The surface that our binder covered was largely helical, a stretch where exposed hydrophobic side chains lay beside a glutamine and a patch of glutamates. It belonged to a pyrimidine dimer DNA glycosylase from Bacillota, and the binder was a nanobody. Every structure I describe was computed, and every effect rests on how a prediction model rated the interface, with nothing measured.

Here was the target: MRLWHQDIIELLPRQQLLGQHRECCALRGNGWGRKHETVDYVFRYSPYRLFAYHQLVMEEMMERGYRVSKEWLIAEYRGMKCPRYDTLNPVDLETPIYPEHNQDYLQECLWNLKAKGIDLPINKIK

And here was the starting nanobody: QVQLVESGGGLVQAEGSLRLSCLVSGDFDSLVIVGWYRQAPGKQREFVARILIGGGISYADSVRGRFTISKDNSKKTLYLQMGSLQPEDTAVYYCRLVNGEVYWGQGTQVTVSS

Structure prediction before any mutation:
């Protein structure tokens, strides 16, 4: 489980993009705050940042014609089996949304995908 | 159910400015992602600027610092203030809204002469 670097979301193959959506859904719900080496930093920020990241994933899915349940566009929504937040206040967002999505992390994501036989067109990033 | 109407395009000299508007009819609440895209002749449509639900803003690198996206919820209008325009900015500009479905406007032509 990981959040792919935000700059490669638009380049992900279908399986990785759909997988990222499922992982965002899980993290917004009952996965929130559960220790996980690759996503621990996510829990140190407002959950609104995860919602912002998830919006980038869902927007790309919808651009490709994939279905997204409209409830996931509600900031407080946490899935059918997790109670909604009463309120999830927006926060000022940075670019990237997570400072951990730096150049070193981009390279780590690219190496991980390459180990799976996936070469992204890195000249199209940004 | 949602309709988008762009306006404000036209012919402008290099280094000039234009302000594009996109009037949204129908639901224009806090649960929408809105943005601007453009398509130059012979090229694929490309991202220009976007406002996420909750207010996060991002820009394409080619326009950062020159263009400003904003919205006015009371007027149901999305704006793109374009400054320091160059001939390479010549394109049809499209307004886009995402609320579980993707909606596009018809586009407005921006032509930048040298």
């Amino acid at each position: 489980m990981r959040l792919w670097h935000q700059d490669i979301i638009e380049l992900l193959p279908r399986q990785q993009l759909l997988g990222q959506h499922r992982e965002c859904c899980a993290l917004r719900g009952n996965g929130w705050g559960r220790k996980h080496e690759t996503v621990d930093y996510v829990f140190r920020y407002s959950p609104y940042r995860l919602f912002a990241y998830h919006q980038l994933v869902m927007e790309e899915m919808m651009e490709r014609g994939y279905r997204v349940s409209k409830e996931w566009l509600i900031a407080e929504y946490r899935g059918m089996k997790c109670p909604r937040y009463d309120t999830l206040n927006p926060v000022d967002l940075e670019t990237p949304i997570y400072p951990e999505h730096n150049q070193d992390y981009l390279q780590e994501c690219l190496w991980n995908l390459k180990a799976k036989g996936i070469d992204l067109p890195i000249n199209k990033i940004k | 159910q949602v309709q988008l109407v762009e306006s404000g395009g036209g012919l402008v000299q290099a280094e000039g400015s234009l302000r594009l508007s996109c009037l949204v009819s129908g639901d224009f609440d806090s649960l929408v992602i809105v943005g601007w895209y453009r398509q130059a002749p012979g090229k694929q449509r490309e991202f220009v600027a976007r406002i996420l639900i909750g207010g996060g803003i991002s820009y394409a690198d080619s326009v950062r610092g020159r263009f400003t996206i904003s919205k006015d919820n009371s007027k149901k209008t999305l704006y793109l203030q374009m400054g320091s325009l160059q001939p390479e900015d010549t394109a049809v500009y499209y307004c886009r809204l995402v609320n579980g479905e993707v909606y596009w406007g018809q586009g407005t032509q921006v032509t930048v002469s040298s």

I number each chain sequentially, without an antibody scheme. In the binder's CDR1, L31 rested on target I74, and I33 on Q55 and E59. From CDR2, L52 and I53 gathered around target Q55, while R50 formed a salt bridge with E59. In CDR3, R96 paired with target E59 and E63, and V98 and V102 covered target M62. Each trial began from the best design so far, which I call the parent.

The first trial was R50K+G100I, and predicted binding was stronger. Lysine kept the salt bridge to target E59. In CDR3, glycine had only grazed target M62, K70 and L73, whereas isoleucine settled against K70, although binder V102 lost its contact with M62. The added nonpolar surface may have helped, but neither mutation was tested alone. Both went forward.

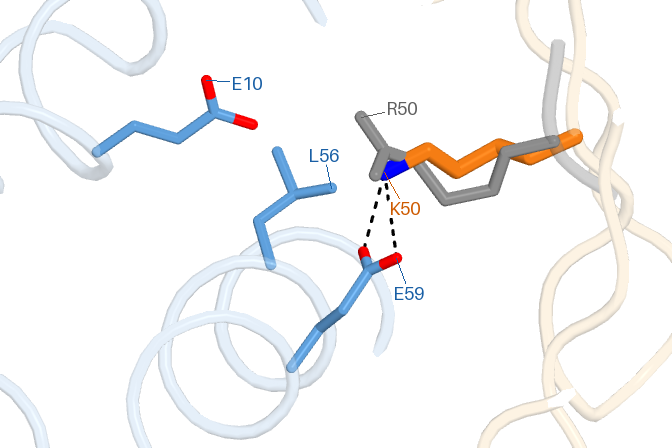
R50K beside target E10, L56 and E59, with the old side chain in gray, the new one in orange and target residues in blue. The close-ups each come from a single predicted structure, whose polar contacts are dashed; the discussion ignores those that don't recur across predictions.

Next came K50L+I53T, which was predicted to impair binding severely. In the parent, K50 paired with target E59, while I53 nestled among target F51, Q55 and L73 and made backbone hydrogen bonds to Y48 and Q55. The variant could not be placed reliably. Losing the charge, putting a polar group in a greasy site, or both could have been responsible.

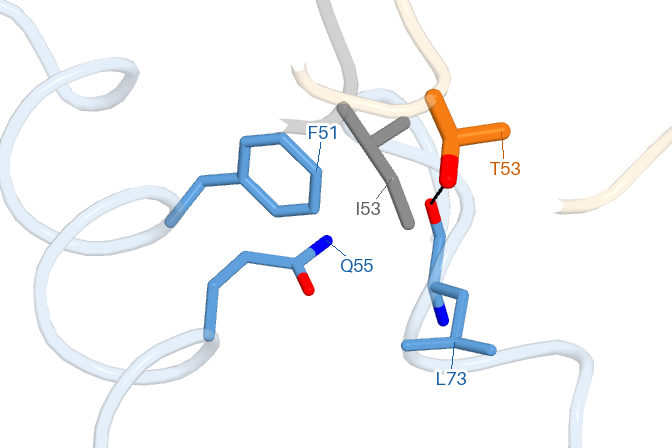
I53T with target F51, Q55 and L73.

With I100L, the third trial, predicted binding became stronger. Isoleucine had leaned on target K70, and leucine kept that contact while also reaching L73. The two are the same size, but leucine branches farther from the backbone, which probably put its methyl groups within reach of the target's leucine. This became the parent.

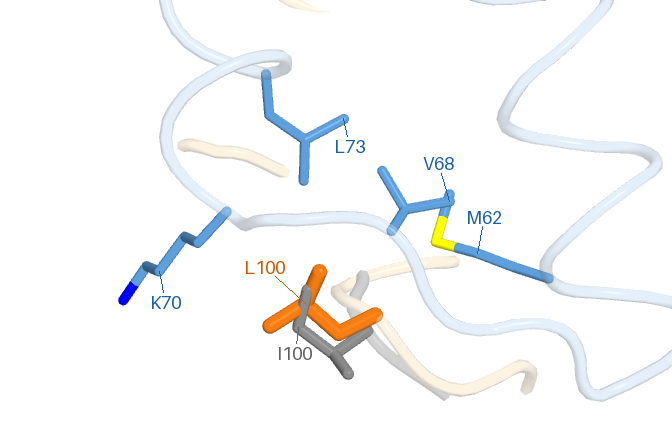
I100L with target M62, V68, K70 and L73.

The fourth trial, I33A+L52I, left predicted binding far weaker. Binder I33 had lain against target E59, and L52 against A52 and Q55, but now no dependable arrangement emerged. Alanine removed bulk and isoleucine moved a branch toward the backbone, so either could have spoiled the fit.

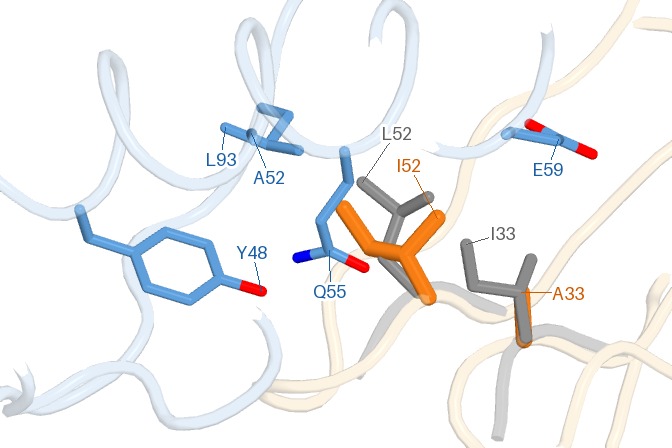
I33A+L52I laid onto the parent's pose, near target A52, Q55 and E59.

Then L100V was predicted to impair binding. Where the binder's leucine had engaged target K70 and L73, valine merely brushed M62. Being a carbon shorter, it apparently could not span the gap, which agreed with the faint contacts glycine had made here. Leucine stayed.

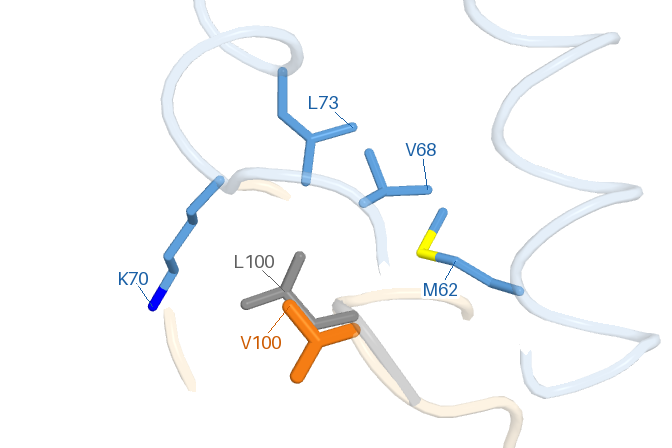
L100V with target M62, V68, K70 and L73.

In the sixth trial, I53F, predicted binding was much weaker. Isoleucine had fitted against target F51, Q55 and L73, and with phenylalanine the model found no convincing placement. Both residues are hydrophobic, so I infer that shape mattered at this CDR2 position, and that a broad, rigid ring did not suit it.

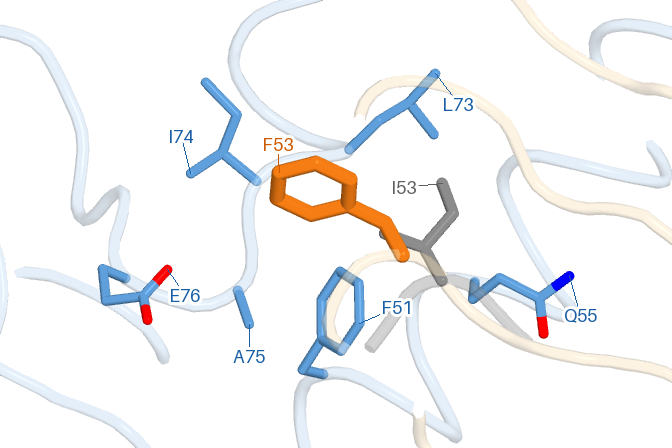
I53F with target residues including F51, Q55, L73 and I74.

The seventh trial, G56Y, was predicted to improve binding. This CDR2 glycine had made a backbone hydrogen bond to target Y48. Tyrosine instead lay against target L93 and I97 and hydrogen bonded to T95. Elsewhere, binder L52 gained contact with target L56, and binder R64 lost its hydrogen bond to T95. Having a side chain that reached this target loop plausibly outweighed the losses, and Y56 joined the parent.

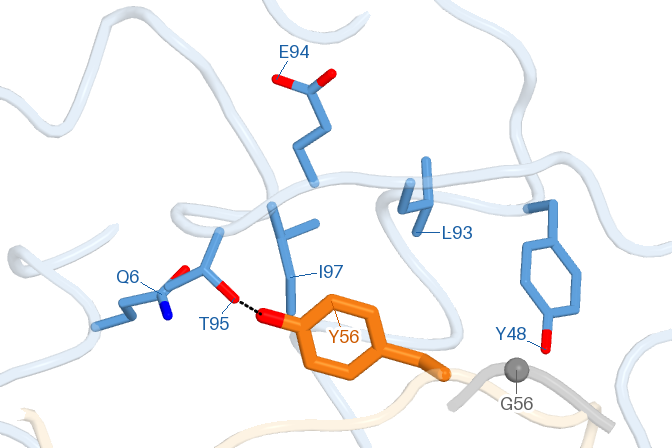
G56Y with target residues including Y48, L93, T95 and I97.

For I33S+I53V, predicted binding was far weaker. Serine exchanged packing against target E59 for a hydrogen bond, while valine only skimmed target Y48, F51 and Q55, where isoleucine had been firmly seated. Binder R96 also stopped packing against E59. New contacts, from binder V32 to target E59 and L73 and from binder Y56 to target Q6, evidently did not compensate. I suspect the shortening at position 53, though the pair left that unproven.

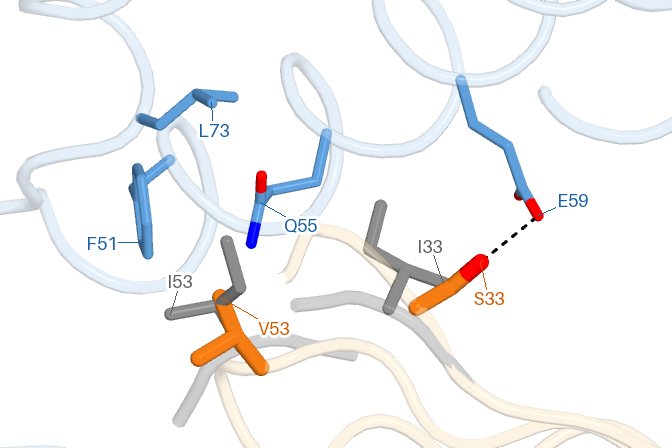
I33S+I53V with target F51, Q55, E59 and L73.

The ninth trial combined G55L+Y56V and was predicted to impair binding greatly. In the parent's CDR2, G55 had scarcely met target Y48, while Y56 engaged L93, T95 and I97. The variant's position was too uncertain to read contacts from. Glycine allows backbone turns that other residues resist, and valine cannot hydrogen bond through its side chain, so either mutation might have contributed.

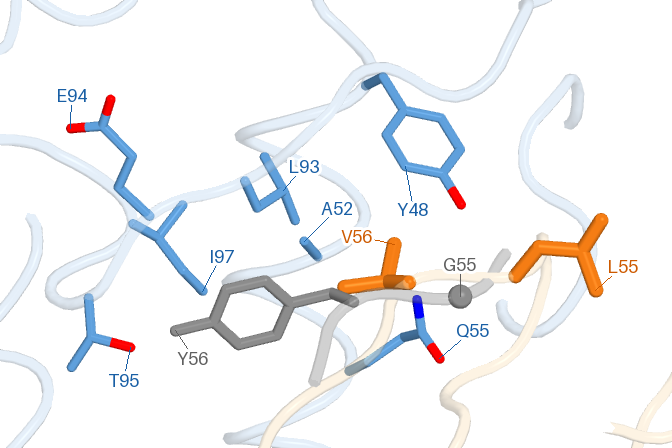
G55L+Y56V with target residues including Y48, L93, T95 and I97.

Y56V+V102W followed, and predicted binding was again much weaker. Binder Y56 had lain along the target loop, and V102 was by now back against target M62. No trustworthy complex was obtained for the variant. Tryptophan may have crowded the CDR3 contact, but this trial shared Y56V with the previous one, and I cannot divide the blame.

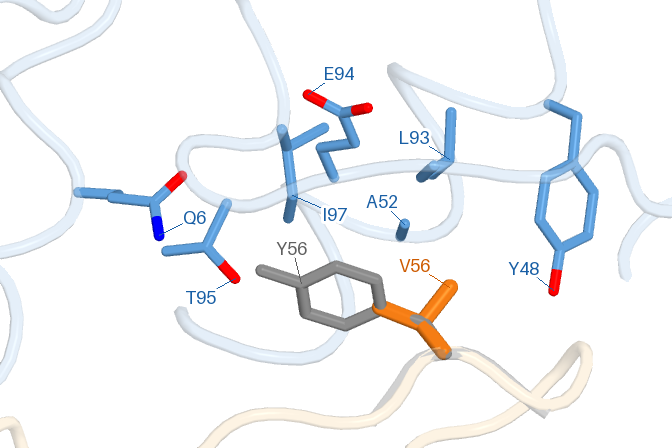
Y56V laid onto the parent's pose, near target Y48, L93, T95 and I97.

In the eleventh trial, Y56S+R96K, predicted binding was essentially unchanged. Serine still touched target L93 but gave up T95 and I97. Lysine preserved the salt bridges to target E59 and E63, with its packing moving from E59 to E63. So the tyrosine ring was dispensable, at least alongside K96, although opposing effects could have cancelled. The parent kept Y56 and R96.

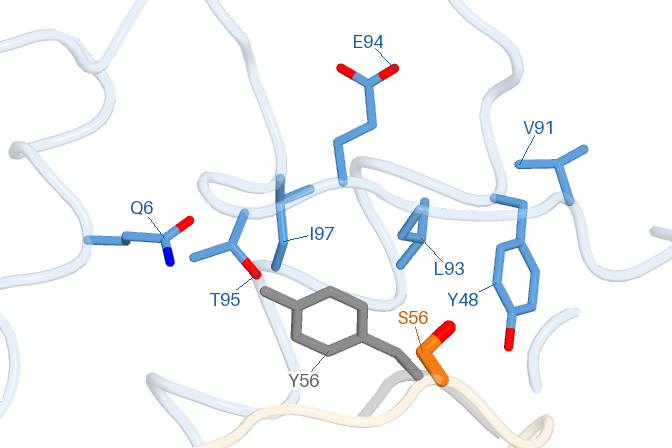
Y56S with target residues including Y48, L93, T95 and I97.

G54V was predicted to impair binding sharply. This CDR2 glycine had made only glancing contact with target Y48 and P90. Valine pressed against target Y48, F51, A52, Q55 and L93 and formed a backbone hydrogen bond to Q55. But its neighbours paid for that: binder L52 lost target A52, and binder I53 lost both F51 and its backbone bond to Y48. The new side chain seemed to displace interactions worth more than its own.

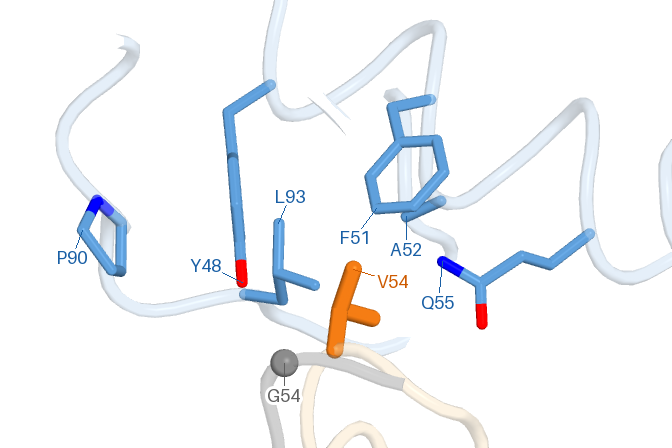
G54V with target Y48, F51, A52, Q55, P90 and L93.

The thirteenth trial, L31S, left predicted binding about the same. In the parent, this CDR1 leucine hovered at the edge of target L73 and I74, and serine made no lasting contact at all. There was presumably little to lose, and the parent was retained.

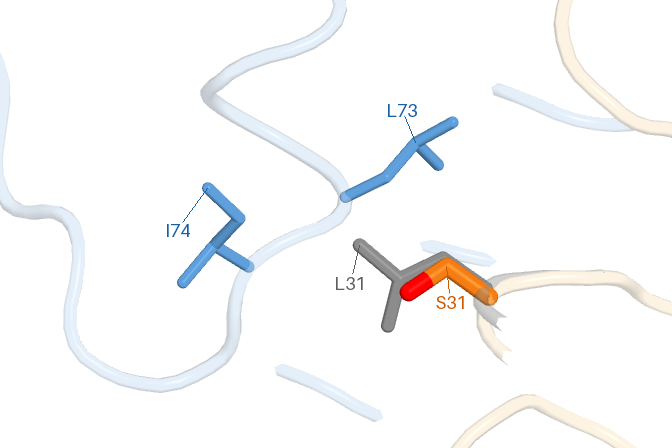
L31S with target L73 and I74.

With G55L+V102D, predicted binding was far weaker. Leucine reached target L93, E94 and T95, where glycine had only brushed Y48, while aspartate let go of target M62. The whole binder shifted. Its L31 moved onto target Y48, F51 and Q55, its L52 left A52 and Q55, and its I53 lost the backbone bond to Y48. Extra bulk in CDR2, or a negative charge near a nonpolar and acidic surface, could have driven that move.

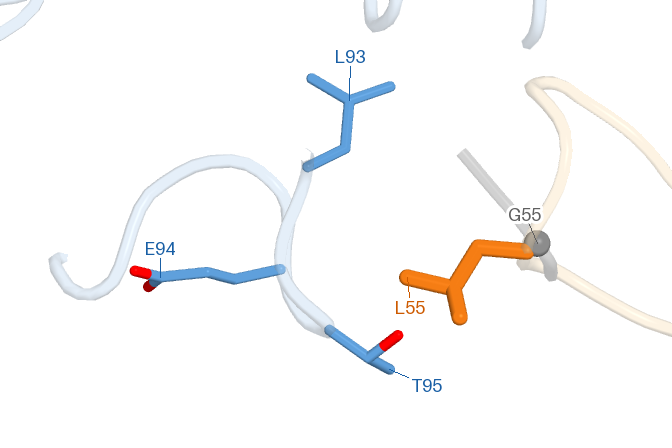
G55L with target L93, E94 and T95, the parent laid onto the variant's pose.

The fifteenth trial, I53Y, was predicted to impair binding heavily. Tyrosine held on to target F51 but lost isoleucine's packing with Q55 and L73 and the backbone bonds to Y48 and Q55. Binder R96 also lost its packing against target E59. As with phenylalanine, the ring was probably too bulky to let the loop sit closely.

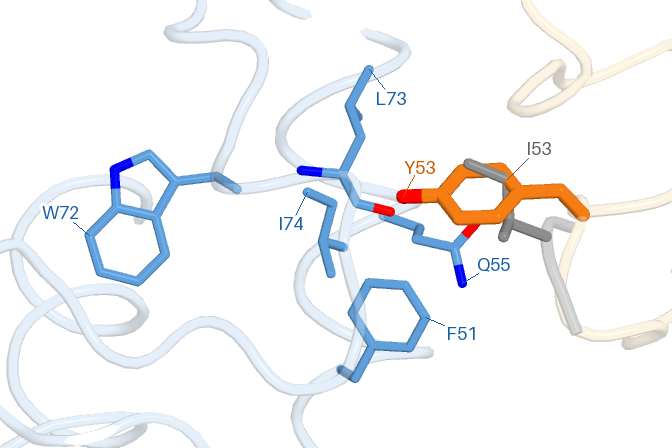
I53Y with target F51, Q55, W72, L73 and I74.

V98E made predicted binding much weaker. The CDR3 valine had rested on target M62, and the glutamate variant could not be positioned with any certainty. A likely reason was that it replaced a hydrophobic contact with a negative charge close to target E59 and E63.

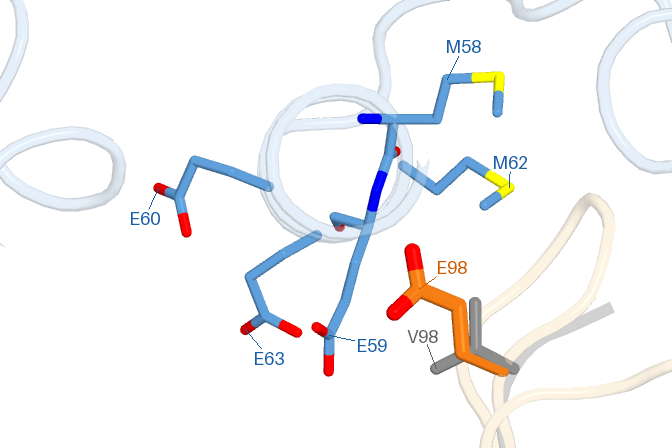
V98E laid onto the parent's pose, near target E59, M62 and E63.

The best design overall was therefore the one from the seventh trial, carrying R50K+G56Y+G100L relative to the start. Its predicted binding was far stronger than the starting nanobody's, and its interface was modelled with confidence, including a salt bridge from framework D61 to target K126.

This was its sequence: QVQLVESGGGLVQAEGSLRLSCLVSGDFDSLVIVGWYRQAPGKQREFVAKILIGGYISYADSVRGRFTISKDNSKKTLYLQMGSLQPEDTAVYYCRLVNLEVYWGQGTQVTVSS

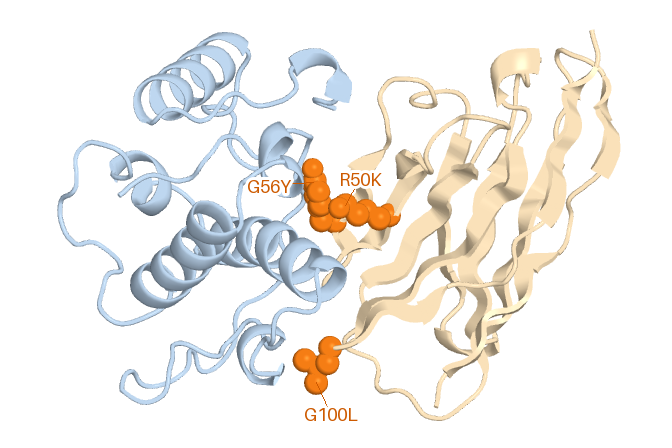
The whole final complex, with the target in pale blue, the binder in pale orange and the side chains from R50K+G56Y+G100L as orange spheres.

So what did this target want from a binder? The predictions favored a closely fitted CDR2, with L52 against target A52, Q55 and L56, and I53 among target F51, Q55 and L73 with its backbone hydrogen bonds intact. They favored a side chain at binder position 56 that reached target L93, with tyrosine the supported choice and serine comparable alongside R96K. Facing target E59 and E63, the best designs kept positive charges at binder positions 50 and 96, with I33 close by. In CDR3, they kept valines at 98 and 102 over target M62, and leucine served best among the residues tried at 100, reaching target K70 and L73.

The predictions argued against aromatic rings at binder position 53, valine at 54 or 100, and glutamate at 98. Less directly, because the mutations came in pairs, they warned against shrinking I33 or I53, removing the charge at 50, or placing isoleucine at 52, leucine at 55, valine at 56, or tryptophan or aspartate at 102. Above all, they favored extending contacts at the edges while leaving binder L52 and I53 seated around target Q55.